# Substitutions in a nanobody against phosphocarrier protein HPr

The target is phosphocarrier protein HPr from Burkholderiaceae.

Target sequence: MAQALIEIGPKWGRYDTARAGEALAGAAGRFQSDIVVVANGRHANAKDAMSVVALRAKCGTRMQILSSGPDEDDALDSLASLLTQR

Starting nanobody, numbered sequentially: QVQLVETGGGLVQAGGSLRLSCAASGNISSLFVVGWYRQAPGKQRELVAAIISRGNAVYADSVQGRFTISRDNAKNAVYLQMNSLTPEDTAVYFCNAEPRSSRGYSSGNDYWGQGTQVTVSS

Modelled complex:
Amino acid sequence: MAQALIEIGPKWGRYDTARAGEALAGAAGRFQSDIVVVANGRHANAKDAMSVVALRAKCGTRMQILSSGPDEDDALDSLASLLTQR
Amino acid sequence: QVQLVETGGGLVQAGGSLRLSCAASGNISSLFVVGWYRQAPGKQRELVAAIISRGNAVYADSVQGRFTISRDNAKNAVYLQMNSLTPEDTAVYFCNAEPRSSRGYSSGNDYWGQGTQVTVSS
Repeated sequence: MAQALIEIGPKWGRYDTARAGEALAGAAGRFQSDIVVVANGRHANAKDAMSVVALRAKCGTRMQILSSGPDEDDALDSLASLLTQR
Repeated sequence: QVQLVETGGGLVQAGGSLRLSCAASGNISSLFVVGWYRQAPGKQRELVAAIISRGNAVYADSVQGRFTISRDNAKNAVYLQMNSLTPEDTAVYFCNAEPRSSRGYSSGNDYWGQGTQVTVSS
């Protein structure tokens, strides 16, 4: 099991919320692991774009990422890198 | 379909403990994430704790170290052990379950229980 707390970087502030949700869900969907993200008092399946959009996360939002499965460390590292990009 | 029924709420004095139970009518092991939310009067519903299918848990900062979420697939149930309760924990507590999404549409919180009242007196 892997988890991290990150702060969303400025690159994510440049997407509209629908495109940000699709990008995260697409990246997460490449992994076998279950991935949950938590922000703004809500949780979301990271592989579900609409659930991610509902978080209303933006640049500077603190987000927890939970990953559980055979590729859990790779999934966590990939999503954390994506979400913190400048 | 998953139906969720919360039990275990009630009135307790500050410093006390309660254990909430969320019983599921469907196969809870097929659910991707199960969570406990709470809503205090005049406030928005907020996540308290969530547990994913393999037992990983996340907690709100305000309950970290005091509350423990767990799941028991044999009993088809999820629990919230609440220790060191304070009046700020007074709320209606809701169980929420999200099935594994293969694609597409989810509101993020697909199934909700009716809620159980927790009241913590000073």

All structures and binding effects here are computed predictions, not measurements.

## R54S and V58L

The first mutant combines R54S and V58L in CDR2 and ranks far lower than the starting design. Originally, R54 grazes target S68 and G69, while V58 rests against target V38, Q64 and L66. The mutant cannot be placed reliably on HPr, so its contacts offer no explanation.

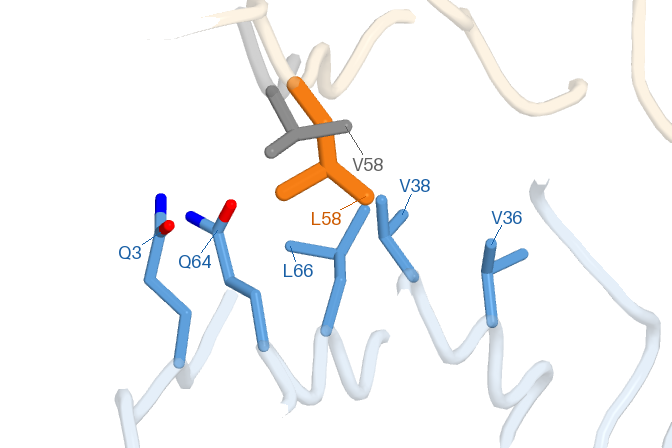
V58L beside target Q3, V36, V38, Q64 and L66, with the old side chain gray, the new one orange and target residues blue. These views use one predicted model apiece and draw its polar contacts as dashes; some don't hold up in repeat predictions, and the text doesn't count them.

## R100H and S107N

Pairing R100H with S107N in CDR3 leaves predicted binding about the same. R100 forms a salt bridge with target D34, which the shorter, mostly neutral histidine hardly reaches. Neither residue at 107 holds a steady contact. The salt bridge therefore seems dispensable in this setting.

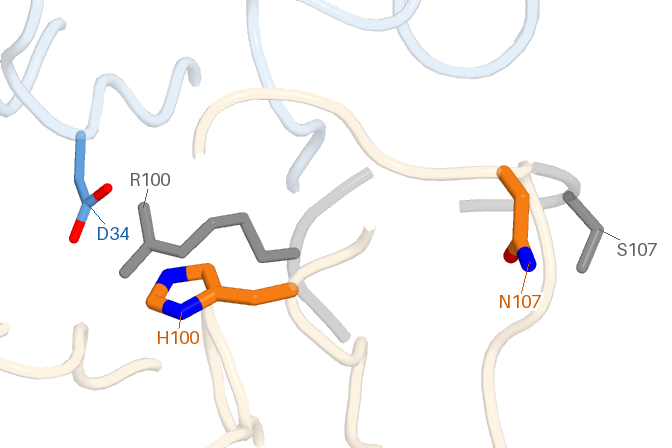
R100H and S107N with target D34.

## E98T and G104D

With E98T and G104D in CDR3, the nanobody underperforms in silico. E98 lies near the like charge of target D48, and G104 has no stable partner. Threonine might relieve that repulsion, but aspartate adds a negative charge elsewhere in the loop. No dependable bound arrangement emerges to separate the effects.

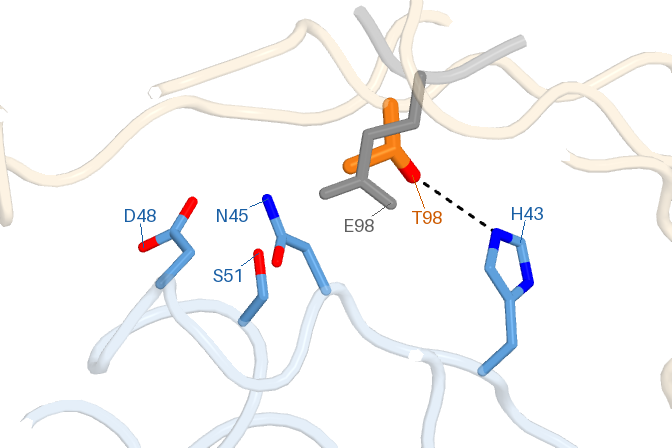
E98T with target H43, N45, D48 and S51.

## V33W and S107F

V33W in CDR1 and S107F in CDR3 together rank about level with the start. Tryptophan covers the same target residues as valine, V36 and H43, while F107 just brushes target D48. Binder E98 gains a hydrogen bond to target H43, yet the larger side chains bring no apparent net benefit.

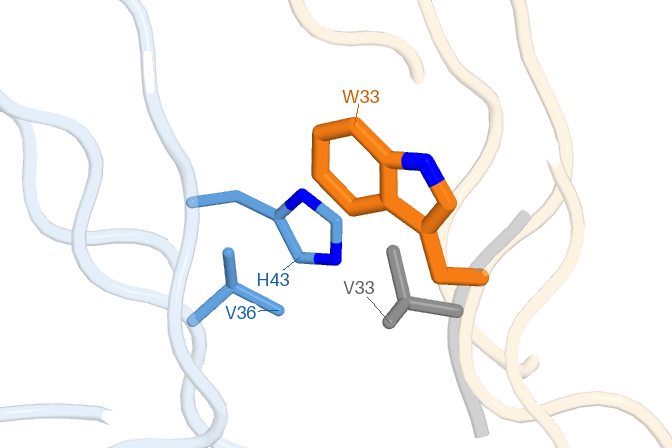
V33W with target V36 and H43.

## I52R and D110N

Combining I52R in CDR2 with D110N in CDR3 is predicted to weaken binding greatly. I52 sits against target V36 and S68, whereas D110 has no lasting contact. A long, charged arginine may suit that partly nonpolar spot poorly, but the mutant's placement is too uncertain to confirm this.

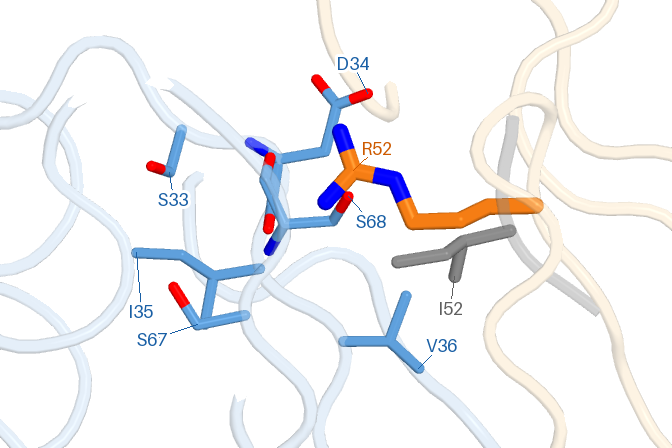
I52R laid onto the earlier design's pose, with target S33, D34, I35, V36, S67 and S68.

## I52L and Y105S

The mutant carrying I52L in CDR2 and Y105S in CDR3 outperforms the start in silico. Leucine keeps target V36 and trades target S68 for L66, although binder S53 loses its hydrogen bond to target D34. Position 105 has no steady contact before or after. A closer hydrophobic match at 52 is plausible, though neither substitution is tested alone. Both are carried forward.

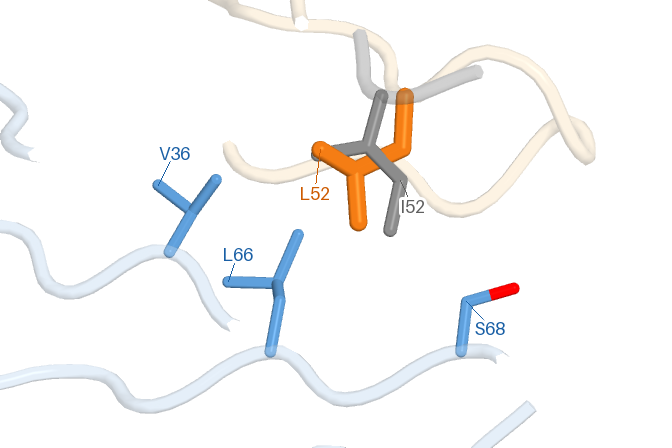
I52L with target V36, L66 and S68.

## S105V

S105V in CDR3 makes little difference to the ranking against the best design so far. Neither side chain engages HPr consistently. Elsewhere, gains such as binder V33 against target V36 may offset losses such as the hydrogen bond from binder N56 to target S68. Serine stays.

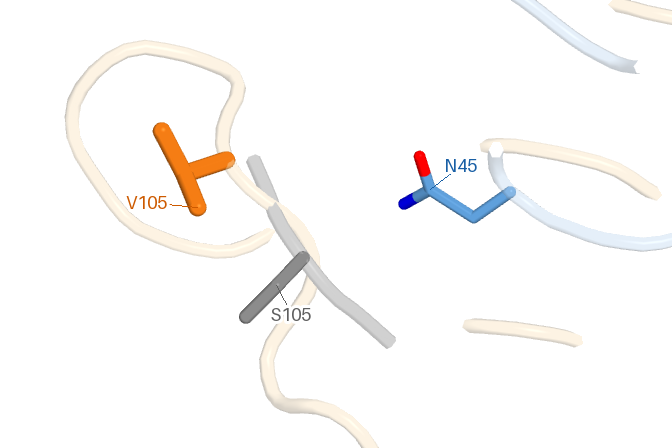
S105V with target N45.

## E98N

On its own, E98N in CDR3 ranks lower. In the best design so far, glutamate only skims target H43 and N45. Asparagine makes a hydrogen bond to H43, and binder S53 regains its bond to target D34. These gains do not explain the decline, and they show that added hydrogen bonds need not improve a design.

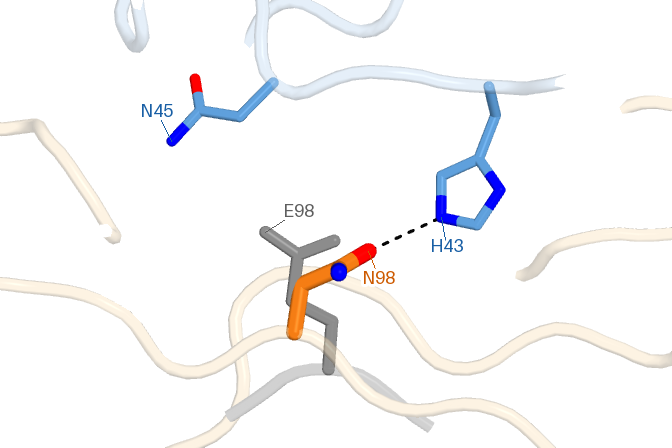
E98N with target H43 and N45.

## F32L

The CDR1 substitution F32L is predicted to strengthen binding and is kept. Leucine meets the same target residues as phenylalanine: D34, V36 and N45. Binder V33 now settles against target V36 and binder R100 against target D34, while binder N56 loses its hydrogen bond to target S68. The smaller side chain may let its neighbors approach more closely.

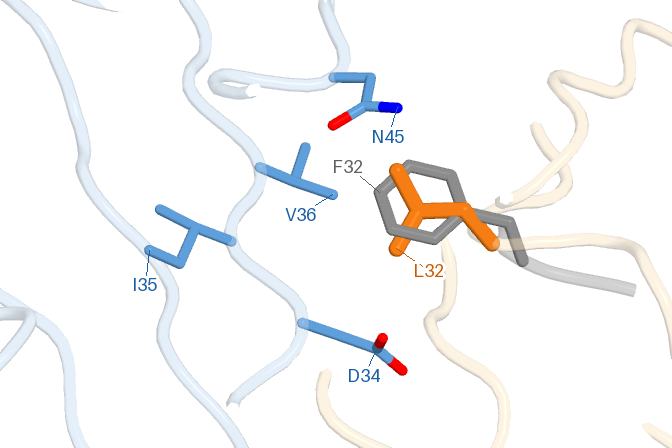
F32L with target D34, I35, V36 and N45.

## L32V and N96H

Introducing L32V in CDR1 and N96H in CDR3 sends the ranking far lower. Beforehand, L32 lies against target D34, V36 and N45, and N96 hydrogen-bonds to target H43. Valine may be too short, or histidine too bulky, but no trustworthy model of the complex is available to tell.

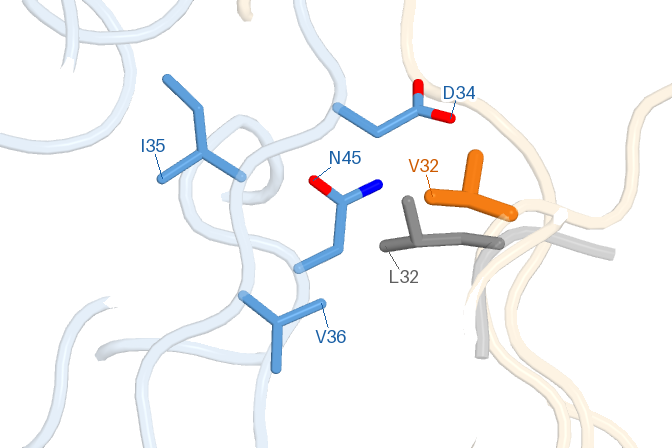
L32V with target D34, I35, V36 and N45.

## V58I and S102K

Together, V58I in CDR2 and S102K in CDR3 underperform in silico. Isoleucine retains target L66 but exchanges target Q64 for V38, and lysine gives up serine's faint contact with target D48. Packing is also lost between binder V33 and target V36, and between binder L47 and target G41 and R42. Extra bulk may be shifting the neighboring surface.

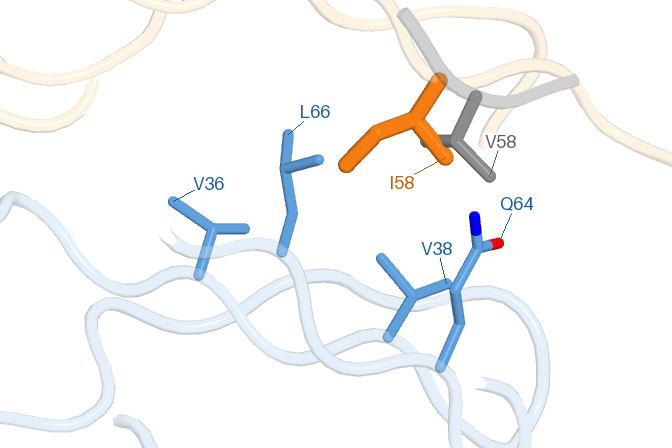
V58I with target V36, V38, Q64 and L66.

## R54Y and G108D

R54Y in CDR2 with G108D in CDR3 is predicted to weaken binding sharply. Tyrosine leans on target S68 as arginine does, and position 108 has no regular partner in either form. Binder V33 and L47 lose their packing against target V36 and V38, respectively. Those hydrophobic losses may contribute, but cannot be assigned to either substitution.

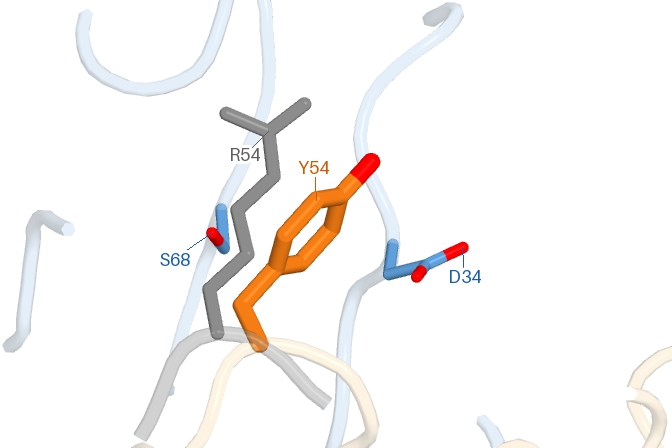
R54Y with target D34 and S68.

## R54N and S105Y

The mutant with R54N in CDR2 and S105Y in CDR3 ranks far higher and becomes the best design so far. Asparagine preserves the packing against target S68 and adds a hydrogen bond to it, while binder N56 gains one to target Q3. The restored Y105 lightly touches target D48, where serine had no steady contact. A short, neutral amide may suit the polar surface around S68, although the pair shares the credit.

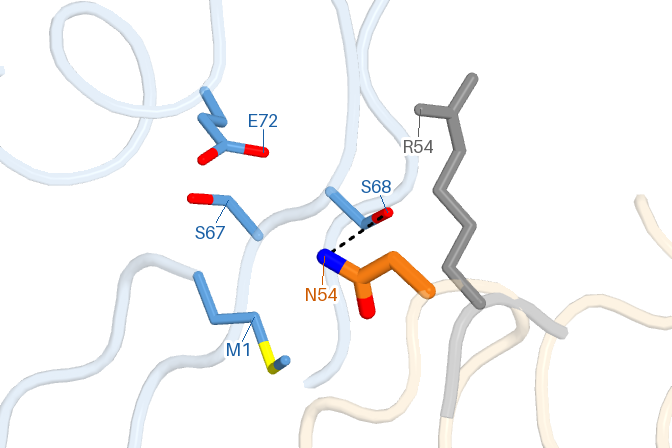
R54N with target M1, S67, S68 and E72.

## V33Y and N54L

Making V33Y in CDR1 alongside N54L in CDR2 yields a mutant that underperforms badly in silico. V33 normally contacts target V36, and N54 hydrogen-bonds to target S68. Leucine's side chain cannot make that bond, and tyrosine adds bulk, though tryptophan is tolerated at 33 in an earlier mutant. Without a reliable placement, the cause stays open.

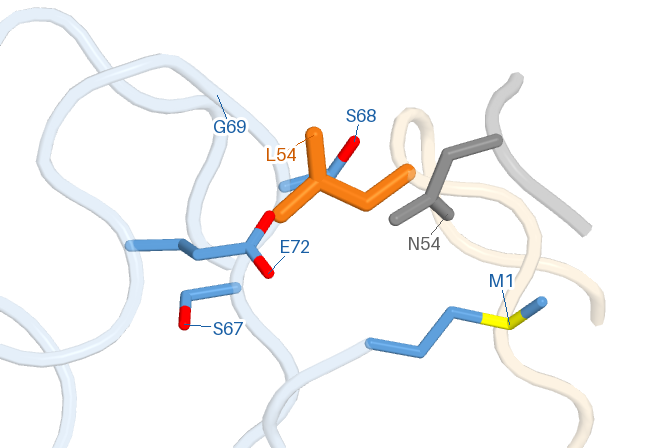
N54L laid onto the earlier design's pose, with target M1, S67, S68, G69 and E72.

## Y105N

Predicted binding is essentially unchanged by Y105N in CDR3. A glancing contact with target D48 gives way to an equally light one with target K47, and binder N54 picks up target M1. As with S105V, this peripheral position appears tolerant. Tyrosine is retained.

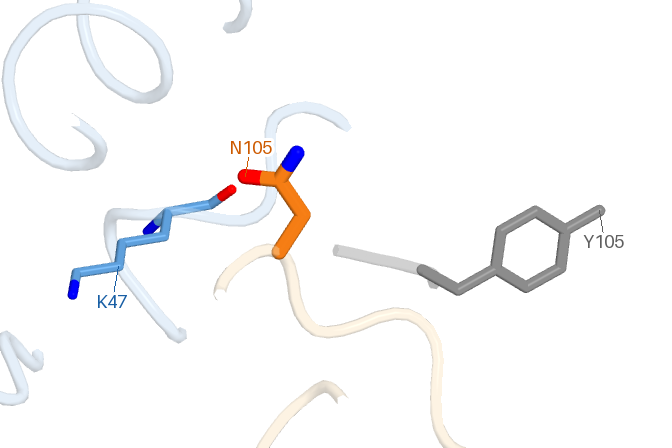
Y105N with target K47, the old binder laid onto the new pose.

## N54R and R103G

N54R in CDR2 plus R103G in CDR3 ranks far lower. Arginine at 54 still rests on target S68 but lacks the hydrogen bond, and binder N56 loses its bond to target Q3. Position 103 has no consistent contact either way. The bonds gained with R54N and S105Y thus disappear, which supports a role for N54 without excluding an effect of glycine on the loop.

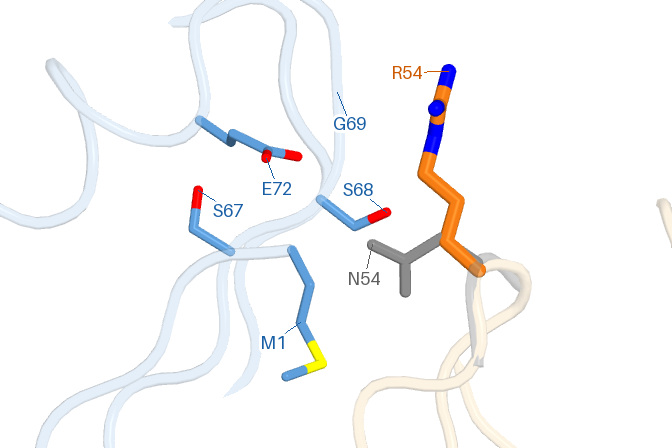
N54R with target M1, S67, S68, G69 and E72.

## N56L and E98Q

Much weaker binding is predicted for N56L in CDR2 combined with E98Q in CDR3. Leucine still contacts target M1 and L66, but forfeits asparagine's hydrogen bonds to target Q3 and the backbone of target A2 and S67. Binder A57 also loses its backbone bond to Q3.

At 98, glutamine removes the like charge near target D48 and swaps a hydrogen bond with target H43 for one to the backbone of target N45. The broken polar network around 56 is a plausible cause, though it is not isolated.

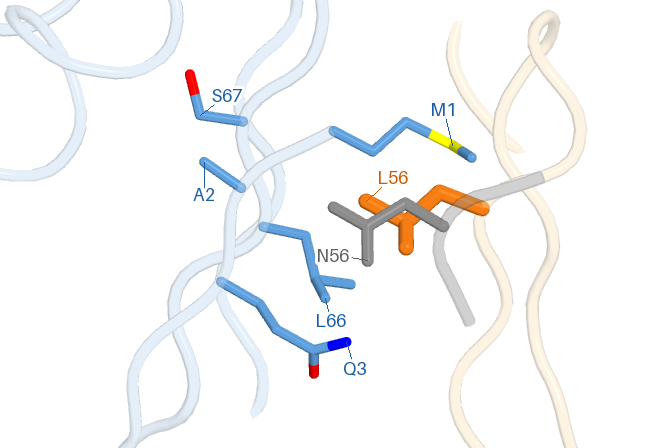
N56L with target M1, A2, Q3, L66 and S67.

## Y59G and S101G

With Y59G in CDR2 and S101G in CDR3, the mutant outperforms the best design so far in silico, and both are kept. Y59 has no steady partner, S101 only grazes target N45, and neither glycine holds a contact.

Elsewhere, binder V33 gains target H43, binder L52 gains target S67, and binder E98 hydrogen-bonds to target N45. Binder L32 slips off target V36 and N45, and binder L47 loses packing against target G41. Glycine's flexibility may let the loops resettle, an indirect effect these contacts cannot establish.

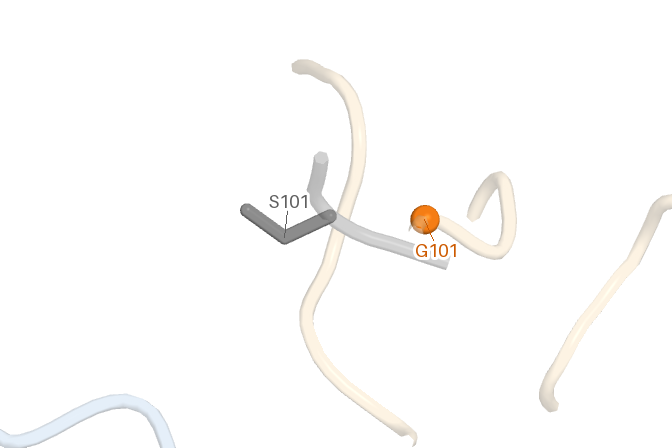
S101G, with the old binder laid onto the new pose.

## G104D

Alone, G104D in CDR3 ranks far lower. The backbone of G104 hydrogen-bonds to target N45, whereas aspartate makes no lasting contact and the nanobody sits differently on HPr. The loop may need glycine's backbone freedom, or may not accommodate an added negative charge. Either reading is compatible with the earlier decline for E98T and G104D.

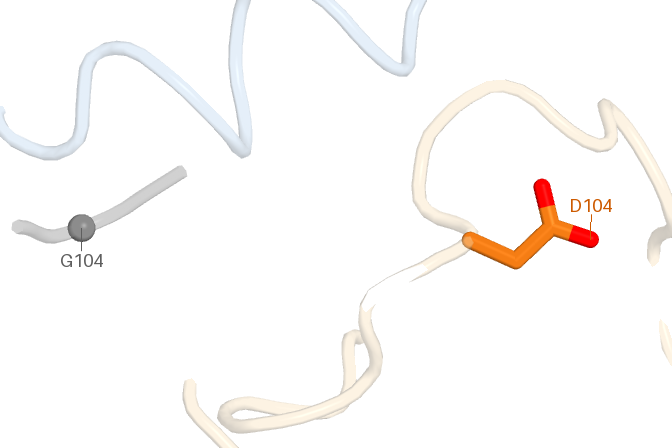
G104D, with the old binder laid onto the new pose.

## The resulting design and what HPr wants

The best design overall carries F32L, I52L, R54N, Y59G and S101G, with position 105 back at tyrosine. It ranks far higher than the start, and its interface is modeled with confidence.

Final sequence: QVQLVETGGGLVQAGGSLRLSCAASGNISSLLVVGWYRQAPGKQRELVAAILSNGNAVGADSVQGRFTISRDNAKNAVYLQMNSLTPEDTAVYFCNAEPRGSRGYSSGNDYWGQGTQVTVSS

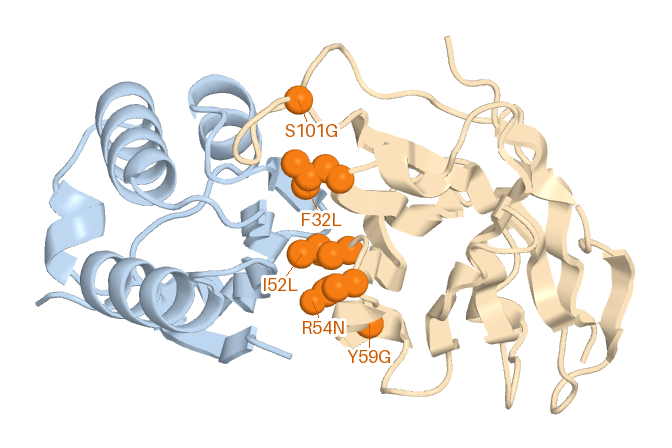
The whole final complex, with the target pale blue, the binder pale orange and side chains that differ from the start as orange spheres.

The predictions favor moderately sized aliphatic side chains over the target's strands. Binder V33, L47, L52 and V58 cover the patch formed by target V36, V38 and L66, and leucine is preferred to phenylalanine at nearby binder position 32.

Around that patch, they favor short polar side chains with well-placed hydrogen bonds: binder N54 to target S68, and binder N56 to target Q3 and the backbone of A2 and S67. Binder Y37 and N96 hold target H43, while binder E98 and the G104 backbone engage target N45. Binder R103 reaches target G29, Q32 and K47. Salt bridges join binder D61 to target R62 and binder R100 to target D34, though the first is untested and the second appears dispensable in the starting design.

Binder position 105 accepts varied side chains. The clearest substitutions to avoid are G104D and E98N, each predicted to weaken binding on its own. Paired substitutions argue more tentatively against arginine at 52, larger side chains at 58, and replacing the asparagines at 54 and 56.